# Substitutions in a minibinder against a PTS EIIA type-2 domain-containing protein

The target is a PTS EIIA type-2 domain-containing protein from Pediococcus stilesii, possibly a single domain of it.

Target sequence: MIKVEYVELKQQIKSDVVNEEISRQVEIFFGINAKEALASIEKRNLSGTTKIEKDFYLPHVETNAQEQGILLIHYYDLNNTKQTALVMVVNSRNPDKKLEEIMGILLNSKNINKMKHCNSNEEFRRLIQEGD

Starting binder sequence: STPKEVLFDAIVDILQLVHFATEVNEAGGNKELEQKARKRAKELLDKVLEAFTDKEIRKKVKELKKEVGESKDLIGALKRAAKYLLKVLFHHN

Predicted structure:
């Protein structure tokens, strides 16, 4: 069973500290040390951007813990433009099969658009269940 | 990079290509942009081939590489490649 969490950050966030804030949220929801989560996100970014679509990112946090899942974060840039990050918290040594289904959902822009417009944890969880 | 890290990175990049190709198609198509996407997809699948020695995985990835290079339905070929790589990532140990 995986964690499925949603959070909206209403303050505007500068681009150079966005990954730090994402990492703090990962620590809050998954208990992963924020510095380790940040290092994991930045390591993946060395391979290239995780921007899947306009205003939509797929940050990756590797964990060796049993708790895996996804965290949908809405935040705002300095131009007050809504941004969406779907954080994948994965144990790649023992990945949960539900994460395969979730990444398959991302193949369809309709589902990405639904994620951009989610307003609650309940709405996000329904989207993940129905987007199979 | 481990084989699974290579695979995950390739999947993320192919997701980007799916959405790029979708935008190109919705704008009426563009052969040059489509060929750039095909070239990039083949490069990503080559990285997967370099990371895996399993004969059945390699055979299927080679088939997918041909499809992303040649299929008239580029978006469908990219989606099929992404779906197969996801299956490998989450089911192969």
């Amino acid at each position: 069973m995986i964690k499925v969490e949603y959070v909206e950050l209403k303050q505007q966030i500068k681009s150079d500290v966005v990954n730090e804030e994402i990492s703090r949220q990962v620590e809050i929801f998954f208990g992963i040390n924020a510095k380790e989560a940040l290092a994991s996100i930045e390591k993946r970014n060395l391979s290239g951007t995780t921007k899947i679509e306009k205003d939509f990112y797929l940050p990756h946090v590797e964990t060796n813990a049993q708790e895996q899942g996804i965290l949908l974060i809405h935040y705002y840039d300095l131009n007050n433009t809504k941004q969406t990050a779907l954080v994948m918290v994965v144990n790649s040594r023992n990945p949960d099969k539900k994460l395969e289904e979730i990444m398959g959902i991302l193949l369809n822009s309709k589902n990405i658009n639904k994620m951009k417009h989610c307003n609650s944890n309940e709405e996000f969880r329904r989207l993940i269940q129905e987007g199979d | 990079s481990t084989p699974k890290e290579v695979l995950f990175d390739a999947i993320v990049d192919i997701l980007q290509l799916v959405h790029f190709a979708t935008e190109v198609n919705e704008a009426g198509g563009n052969k040059e942009l489509e060929q750039k996407a095909r070239k990039r997809a083949k490069e990503l699948l080559d990285k997967v081939l370099e990371a895996f020695t399993d004969k059945e995985i390699r055979k299927k990835v080679k088939e997918l590489k041909k499809e992303v290079g040649e299929s008239k339905d580029l978006i469908g070929a990219l989606k099929r490649a992404a779906k197969y790589l996801l299956k490998v990532l989450f089911h192969h140990n």

All structures and binding outcomes here are computed predictions, not measurements.

## 1. K83G

If K83G is applied to the binder, predicted binding goes down. Lys83, in binder helix 4, rests against target Leu107, and glycine gives up that contact. Lysine's long hydrocarbon stem can cover a leucine, whereas glycine has no side chain and tends to destabilize helices. Either effect could explain the drop. The starting design remains the incumbent.

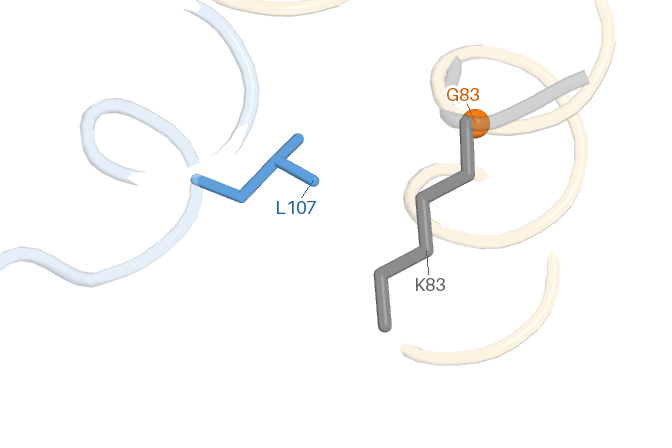
K83G beside target Leu107, with the old side chain in gray, the new one in orange and the target in blue. Each close-up shows one of several predicted models, with close polar atoms joined by dashes; the description keeps to bonds found in a majority of the models.

## 2. N25Q/K47M

Predicted binding after N25Q/K47M is essentially unchanged. Binder positions 25 (helix 1) and 47 (helix 2) make no lasting contact with the target before or after, which probably explains why a longer amide and a lost charge matter so little. Neither substitution is kept.

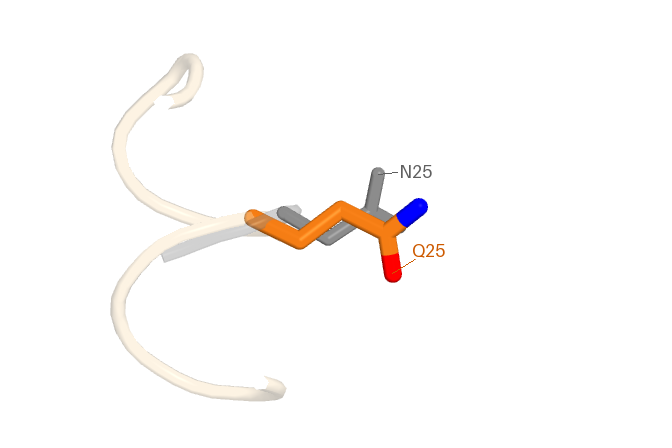
N25Q, with no target residue near enough to draw.

## 3. Q35E

Carrying Q35E, the binder forms a modelled interaction that roughly matches the incumbent's. Position 35 in binder helix 2 stays clear of the target as either glutamine or glutamate, so the new negative charge has no partner across the interface. The incumbent stays.

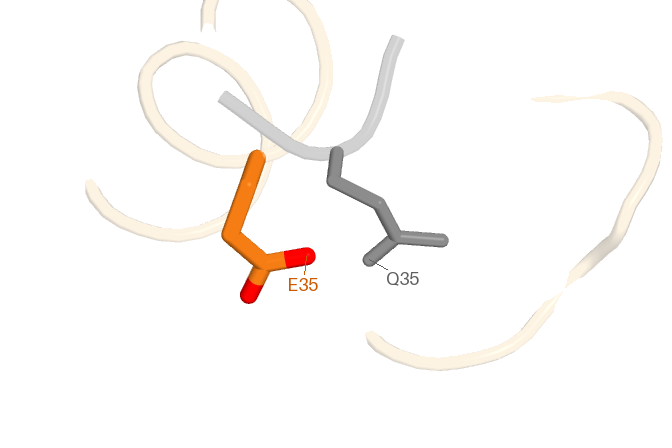
Q35E, with no target residue within drawing range.

## 4. V18P

The V18P variant's affinity is estimated to be far lower than the incumbent's. Val18, in binder helix 1, only grazes target Leu107, and proline loses even that. The changes spread to its neighbours: binder Leu15 leaves target Leu106, and binder His19 loses its contact with target Ile52 and its hydrogen bond to Glu53. A new contact between binder Phe90 and target Val90 does not compensate.

Proline cannot donate a backbone hydrogen bond, so it probably distorts this stretch of helix. The variant is dropped.

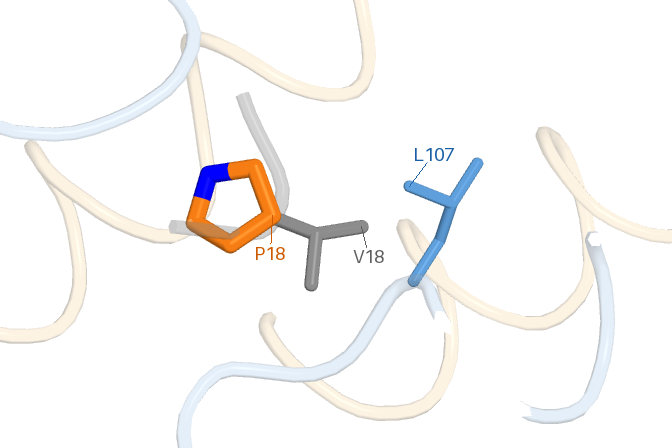
V18P next to target Leu107.

## 5. D13N/F90M

Upon D13N/F90M, the complex is predicted to form much less readily. In binder helix 1, Asp13 makes a salt bridge with target Arg44, while neutral asparagine merely brushes Arg44 and Ser47. In helix 4, Phe90 lies across target Pro95, Asp96, Leu99 and Glu100. Of these, methionine retains only Glu100, and it adds a backbone hydrogen bond to target Lys97.

Binder Lys4, Glu5 and Leu89 pick up contacts with target Pro95, Ser92 and Glu100 respectively, but binder His19 loses its hydrogen bonds to target Glu53 and the Leu106 backbone. The missing charge, the missing ring or both may be responsible. Neither substitution is kept.

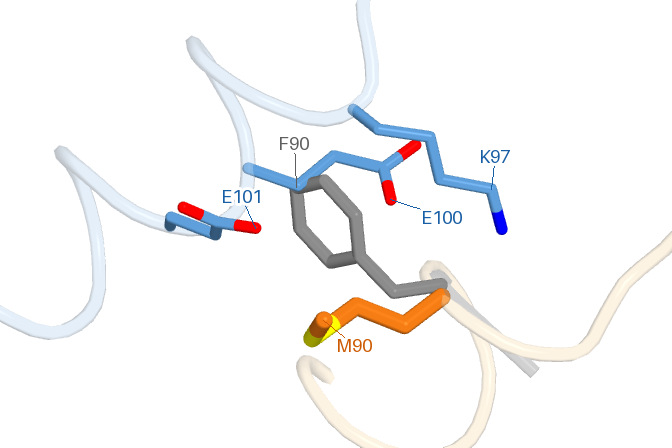
F90M with target Lys97, Glu100 and Glu101, the old binder overlaid on the new pose.

## 6. H19L/K62R

For H19L/K62R, the affinity prediction points sharply down. His19, in binder helix 1, sits against target Ile52, Glu53, Ser109 and Ile112, and hydrogen-bonds to Glu53, Ser109 and the Leu106 backbone. Leucine touches the same group but cannot form those bonds.

Position 62 in binder helix 3 is away from the target as either lysine or arginine. Losing histidine's polar ring is therefore the likelier cause, though the pair is not separated. The incumbent stays.

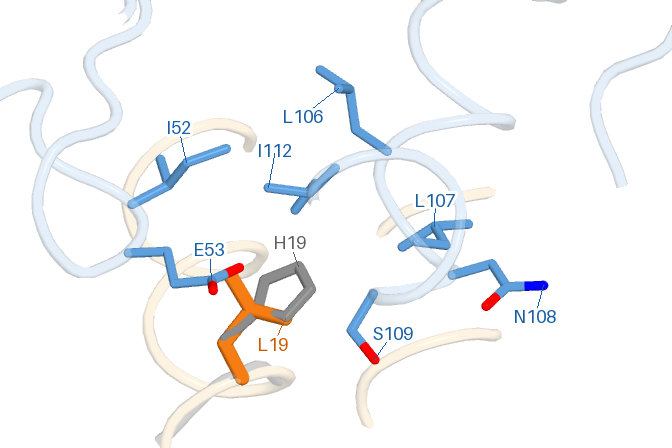
H19L among target Ile52, Glu53, Leu106, Leu107, Asn108, Ser109 and Ile112.

## 7. A21L/R40K

If A21L/R40K is applied, binding is expected to go up. Neither position 21 in binder helix 1 nor position 40 in helix 2 holds a contact with the target, before or after. Elsewhere, binder Lys4 gains a hydrogen bond to the target Ser92 backbone, and binder Ala82 meets target Leu107. Meanwhile, binder Asp13 loses its salt bridge to target Arg44, and binder His19 loses its hydrogen bonds to target Glu53 and Ser109.

This mixed exchange does not clearly explain the gain. A shift in how the binder's helices fit together is possible, but neither substitution can be credited alone. Both are carried forward in the new incumbent.

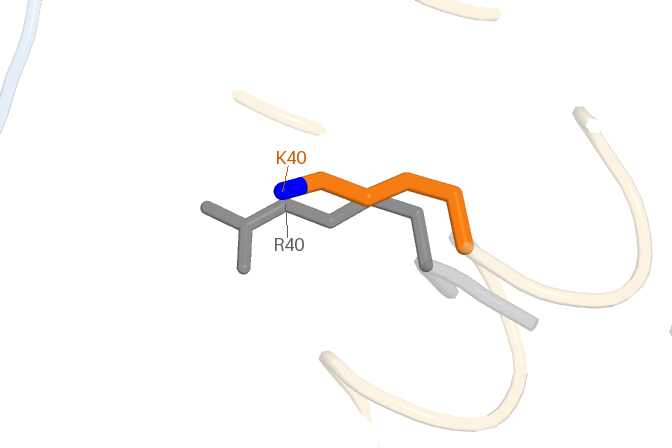
R40K, with no target residue close enough to show.

## 8. A82Y

Predicted binding after A82Y is improved. Ala82, in binder helix 4, reaches only target Leu107. Tyrosine keeps that contact, extends over target Met103 and hydrogen-bonds to its backbone. In helix 1, binder Phe8 gains contact with target Val90, while binder Asp9 adds a backbone hydrogen bond with target Arg44 and binder Val12 settles against the same arginine.

Tyrosine seems to suit this target helix because its ring covers hydrophobic side chains while its hydroxyl can satisfy a polar backbone group. A82Y joins the incumbent.

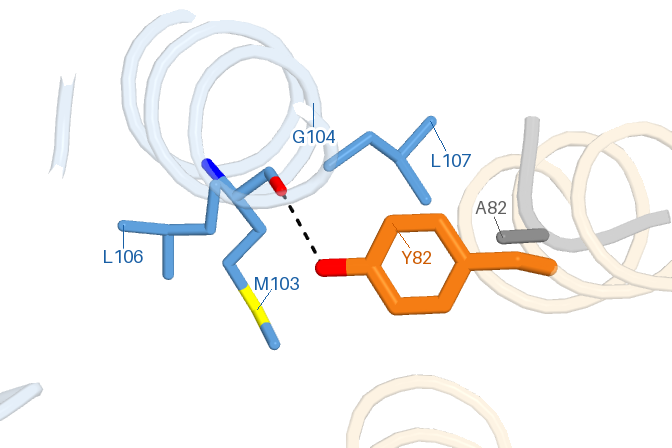
A82Y against target Met103, Gly104, Leu106 and Leu107.

## 9. E5N

Carrying E5N, the binder is predicted to hold the target about as well as the incumbent does. Glu5, early in binder helix 1, forms a salt bridge with target Lys43, which the shorter, neutral asparagine hardly reaches. The bridge apparently contributes little, perhaps because water competes for both charges. Glu5 is retained.

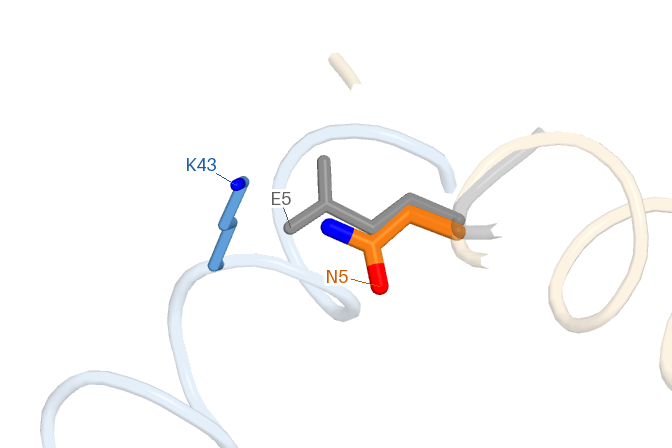
E5N near target Lys43.

## 10. K79D

The K79D variant's estimated affinity falls far below the incumbent's. Lys79, in binder helix 4, leans on target Leu107, and aspartate loses that contact. Helix 1 also rearranges: binder Phe8 trades target Val90 and Met103 for Arg44 and Met88, binder Asp9 presses against target Arg44, and binder Lys4 loses its bond to the target Ser92 backbone.

Aspartate is short and oppositely charged, a poor substitute for lysine's stem beside a leucine. The distant changes suggest that the whole binder sits differently. The variant is dropped.

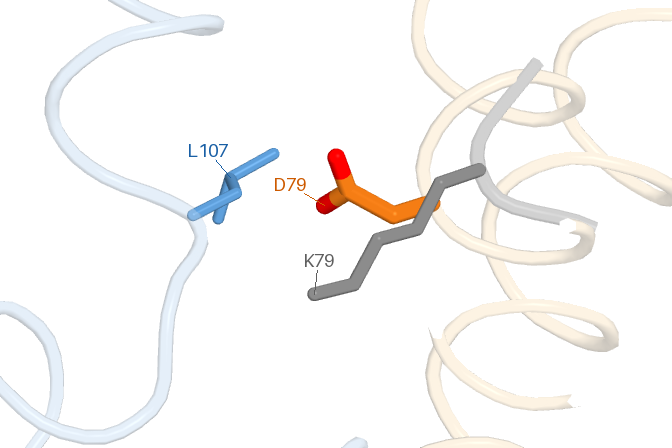
K79D beside target Leu107.

## 11. E5Y/Y82W

Upon E5Y/Y82W, the complex is expected to form less readily. At binder position 5, tyrosine replaces the salt bridge to target Lys43 with simple side-chain contact. At binder position 82, tryptophan covers target Met103, Gly104 and Leu107 but lacks tyrosine's hydrogen bond to the Met103 backbone.

Since E5N gives up the bridge at little cost, the change at 82 is a plausible cause, although a bulky ring at 5 could also hurt. Neither substitution is kept.

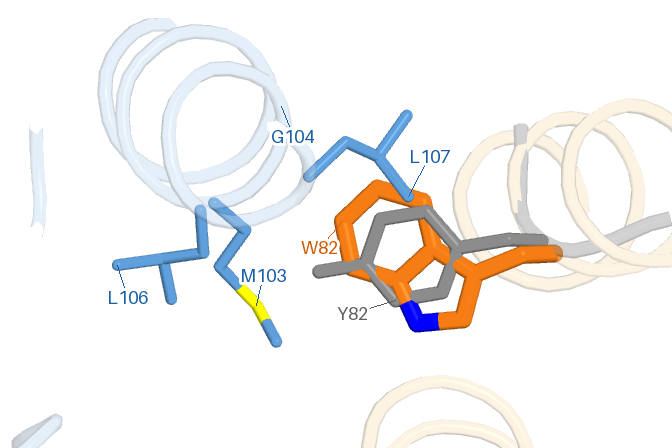
Y82W with target Met103, Gly104, Leu106 and Leu107.

## 12. L89F

For L89F, the affinity prediction reads flat. Leu89, in binder helix 4, just skims target Pro95, whereas phenylalanine lies against target Val90, Ser92 and Pro95. Binder Phe8 also gains target Met88, and binder Phe90 gains target Asp96. The broader contact brings no clear benefit, for reasons the contacts do not reveal. Leu89 stays.

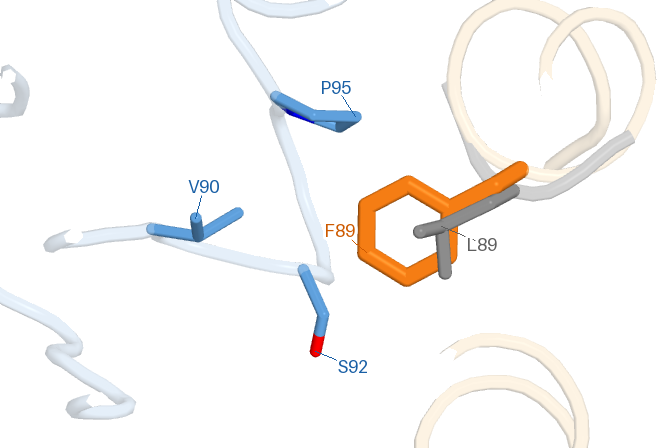
L89F facing target Val90, Ser92 and Pro95.

## 13. D9N

If D9N is applied, modelled binding stays about level. Asp9, in binder helix 1, engages target Arg44 through a salt bridge and a backbone hydrogen bond, and also bonds to target Ser47. Asparagine loses the charge pairing and the Ser47 bond but still touches and hydrogen-bonds to Arg44. A similarly sized polar group appears sufficient. The incumbent keeps Asp9.

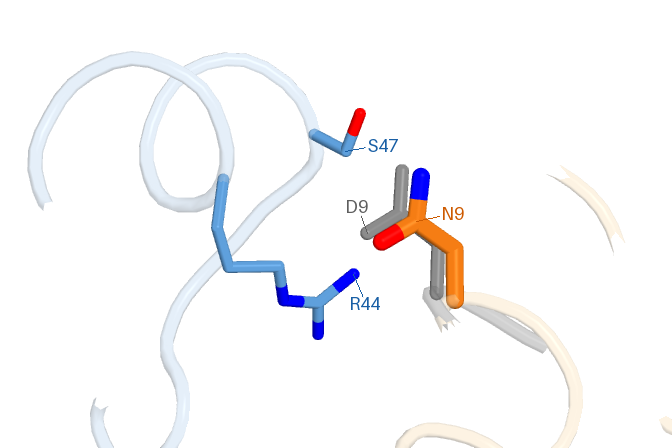
D9N beside target Arg44 and Ser47.

## 14. F8M

Predicted binding after F8M is little changed. Phe8, in binder helix 1, meets target His60 and Val90, both on strands, and the helical Met103. Methionine keeps His60 and Met103 and lets go of Val90, suggesting that this site needs hydrophobic bulk more than an aromatic ring. Phe8 is retained.

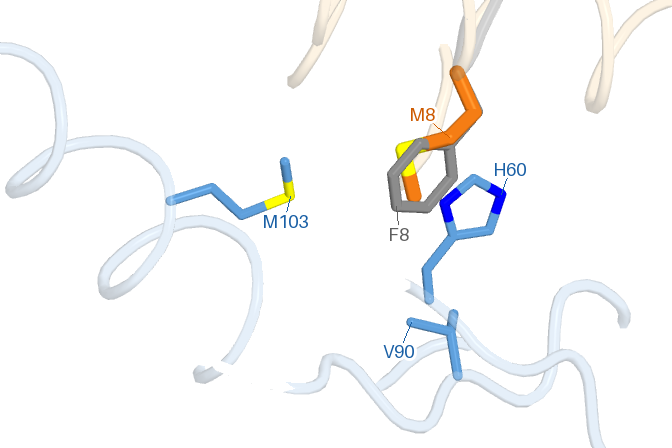
F8M among target His60, Val90 and Met103.

## 15. E5Q/L89F

Carrying E5Q/L89F, the binder forms a computed interaction on a par with the incumbent's. Binder Gln5 hydrogen-bonds to target Lys43 in place of the salt bridge. Binder Phe89 again reaches target Val90, Ser92 and Pro95, with the same added contacts for binder Phe8 and Phe90 as before. Because L89F alone is neutral, the charge at position 5 again looks dispensable. The incumbent stays.

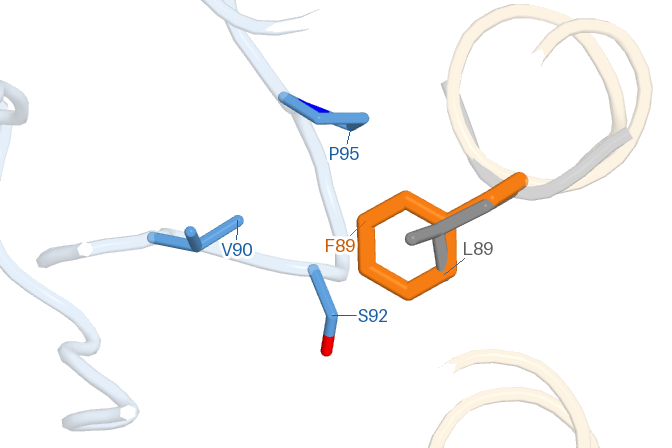
L89F, in the double variant, with target Val90, Ser92 and Pro95.

## 16. L15E/H91R

The L15E/H91R variant's affinity is estimated to be far below the incumbent's. In the incumbent, Leu15 of binder helix 1 nestles among target Ile52, Leu106 and Leu107. His91 of binder helix 4 touches target Lys97 and hydrogen-bonds to Glu100. The variant cannot be placed reliably on the target, so its contacts are unknown.

Putting a carboxylate into a hydrophobic patch is usually costly, which makes L15E the stronger suspect, but H91R may contribute. Neither is kept.

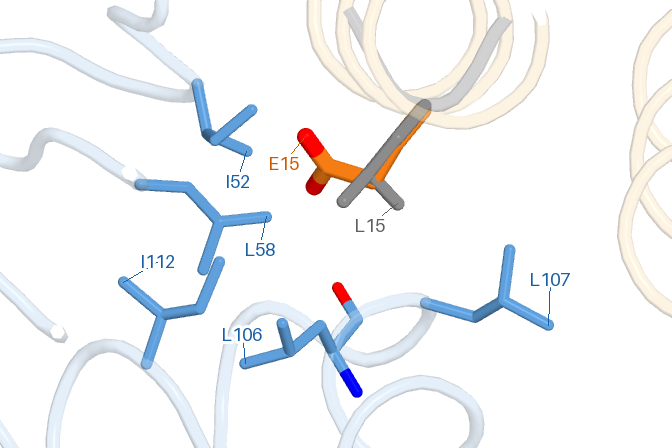
L15E with target Ile52, Leu58, Leu106, Leu107 and Ile112, the variant overlaid on the earlier design's pose.

## The resulting design

The best design overall carries A21L/R40K/A82Y and is predicted to bind far better than the starting binder. Its interface is modelled with confidence, and it again includes the bonds from binder Asp13 and His19 that drop out in variant 7.

Final binder sequence: STPKEVLFDAIVDILQLVHFLTEVNEAGGNKELEQKARKKAKELLDKVLEAFTDKEIRKKVKELKKEVGESKDLIGALKRAYKYLLKVLFHHN

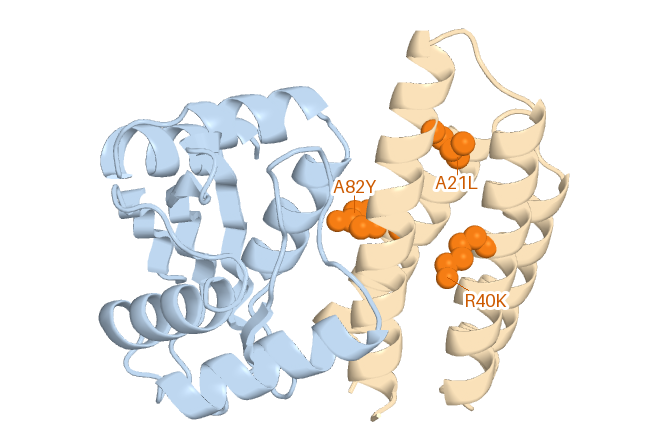
The whole final complex, with the target in pale blue, the binder in pale orange and the side chains that differ from the start as orange spheres.

## What this target wants from a binder

The predictions favor binder helices 1 and 4 covering the hydrophobic surface around target Ile52, Met103, Leu106 and Leu107. This calls for a nonpolar residue such as leucine at binder position 15, long stems such as lysine's at 79 and 83, and tyrosine at 82, which combines coverage with a hydrogen bond. Phenylalanine or methionine serves at 8, while Val12, Val18 and Leu86 add further nonpolar contact.

Around that core, the models support keeping histidine at binder position 19 for target Glu53, Ser109 and the Leu106 backbone, aspartate at 13 for target Arg44, phenylalanine at 90 for the stretch from target Pro95 to Met103, and histidine at 91 for target Glu100. The evidence for these, and for position 15, comes from paired substitutions. Binder Gln16, never varied, bonds to the backbone of target Thr49 and Lys51. Binder positions 5 and 9 tolerate neutral amides, and a larger side chain at 89 adds nothing clear.

The predictions disfavor proline at 18 within binder helix 1, glycine at 83, aspartate at 79 and, probably, a charge at 15. They also suggest that residues away from the target can matter, as the pair at binder positions 21 and 40 illustrates.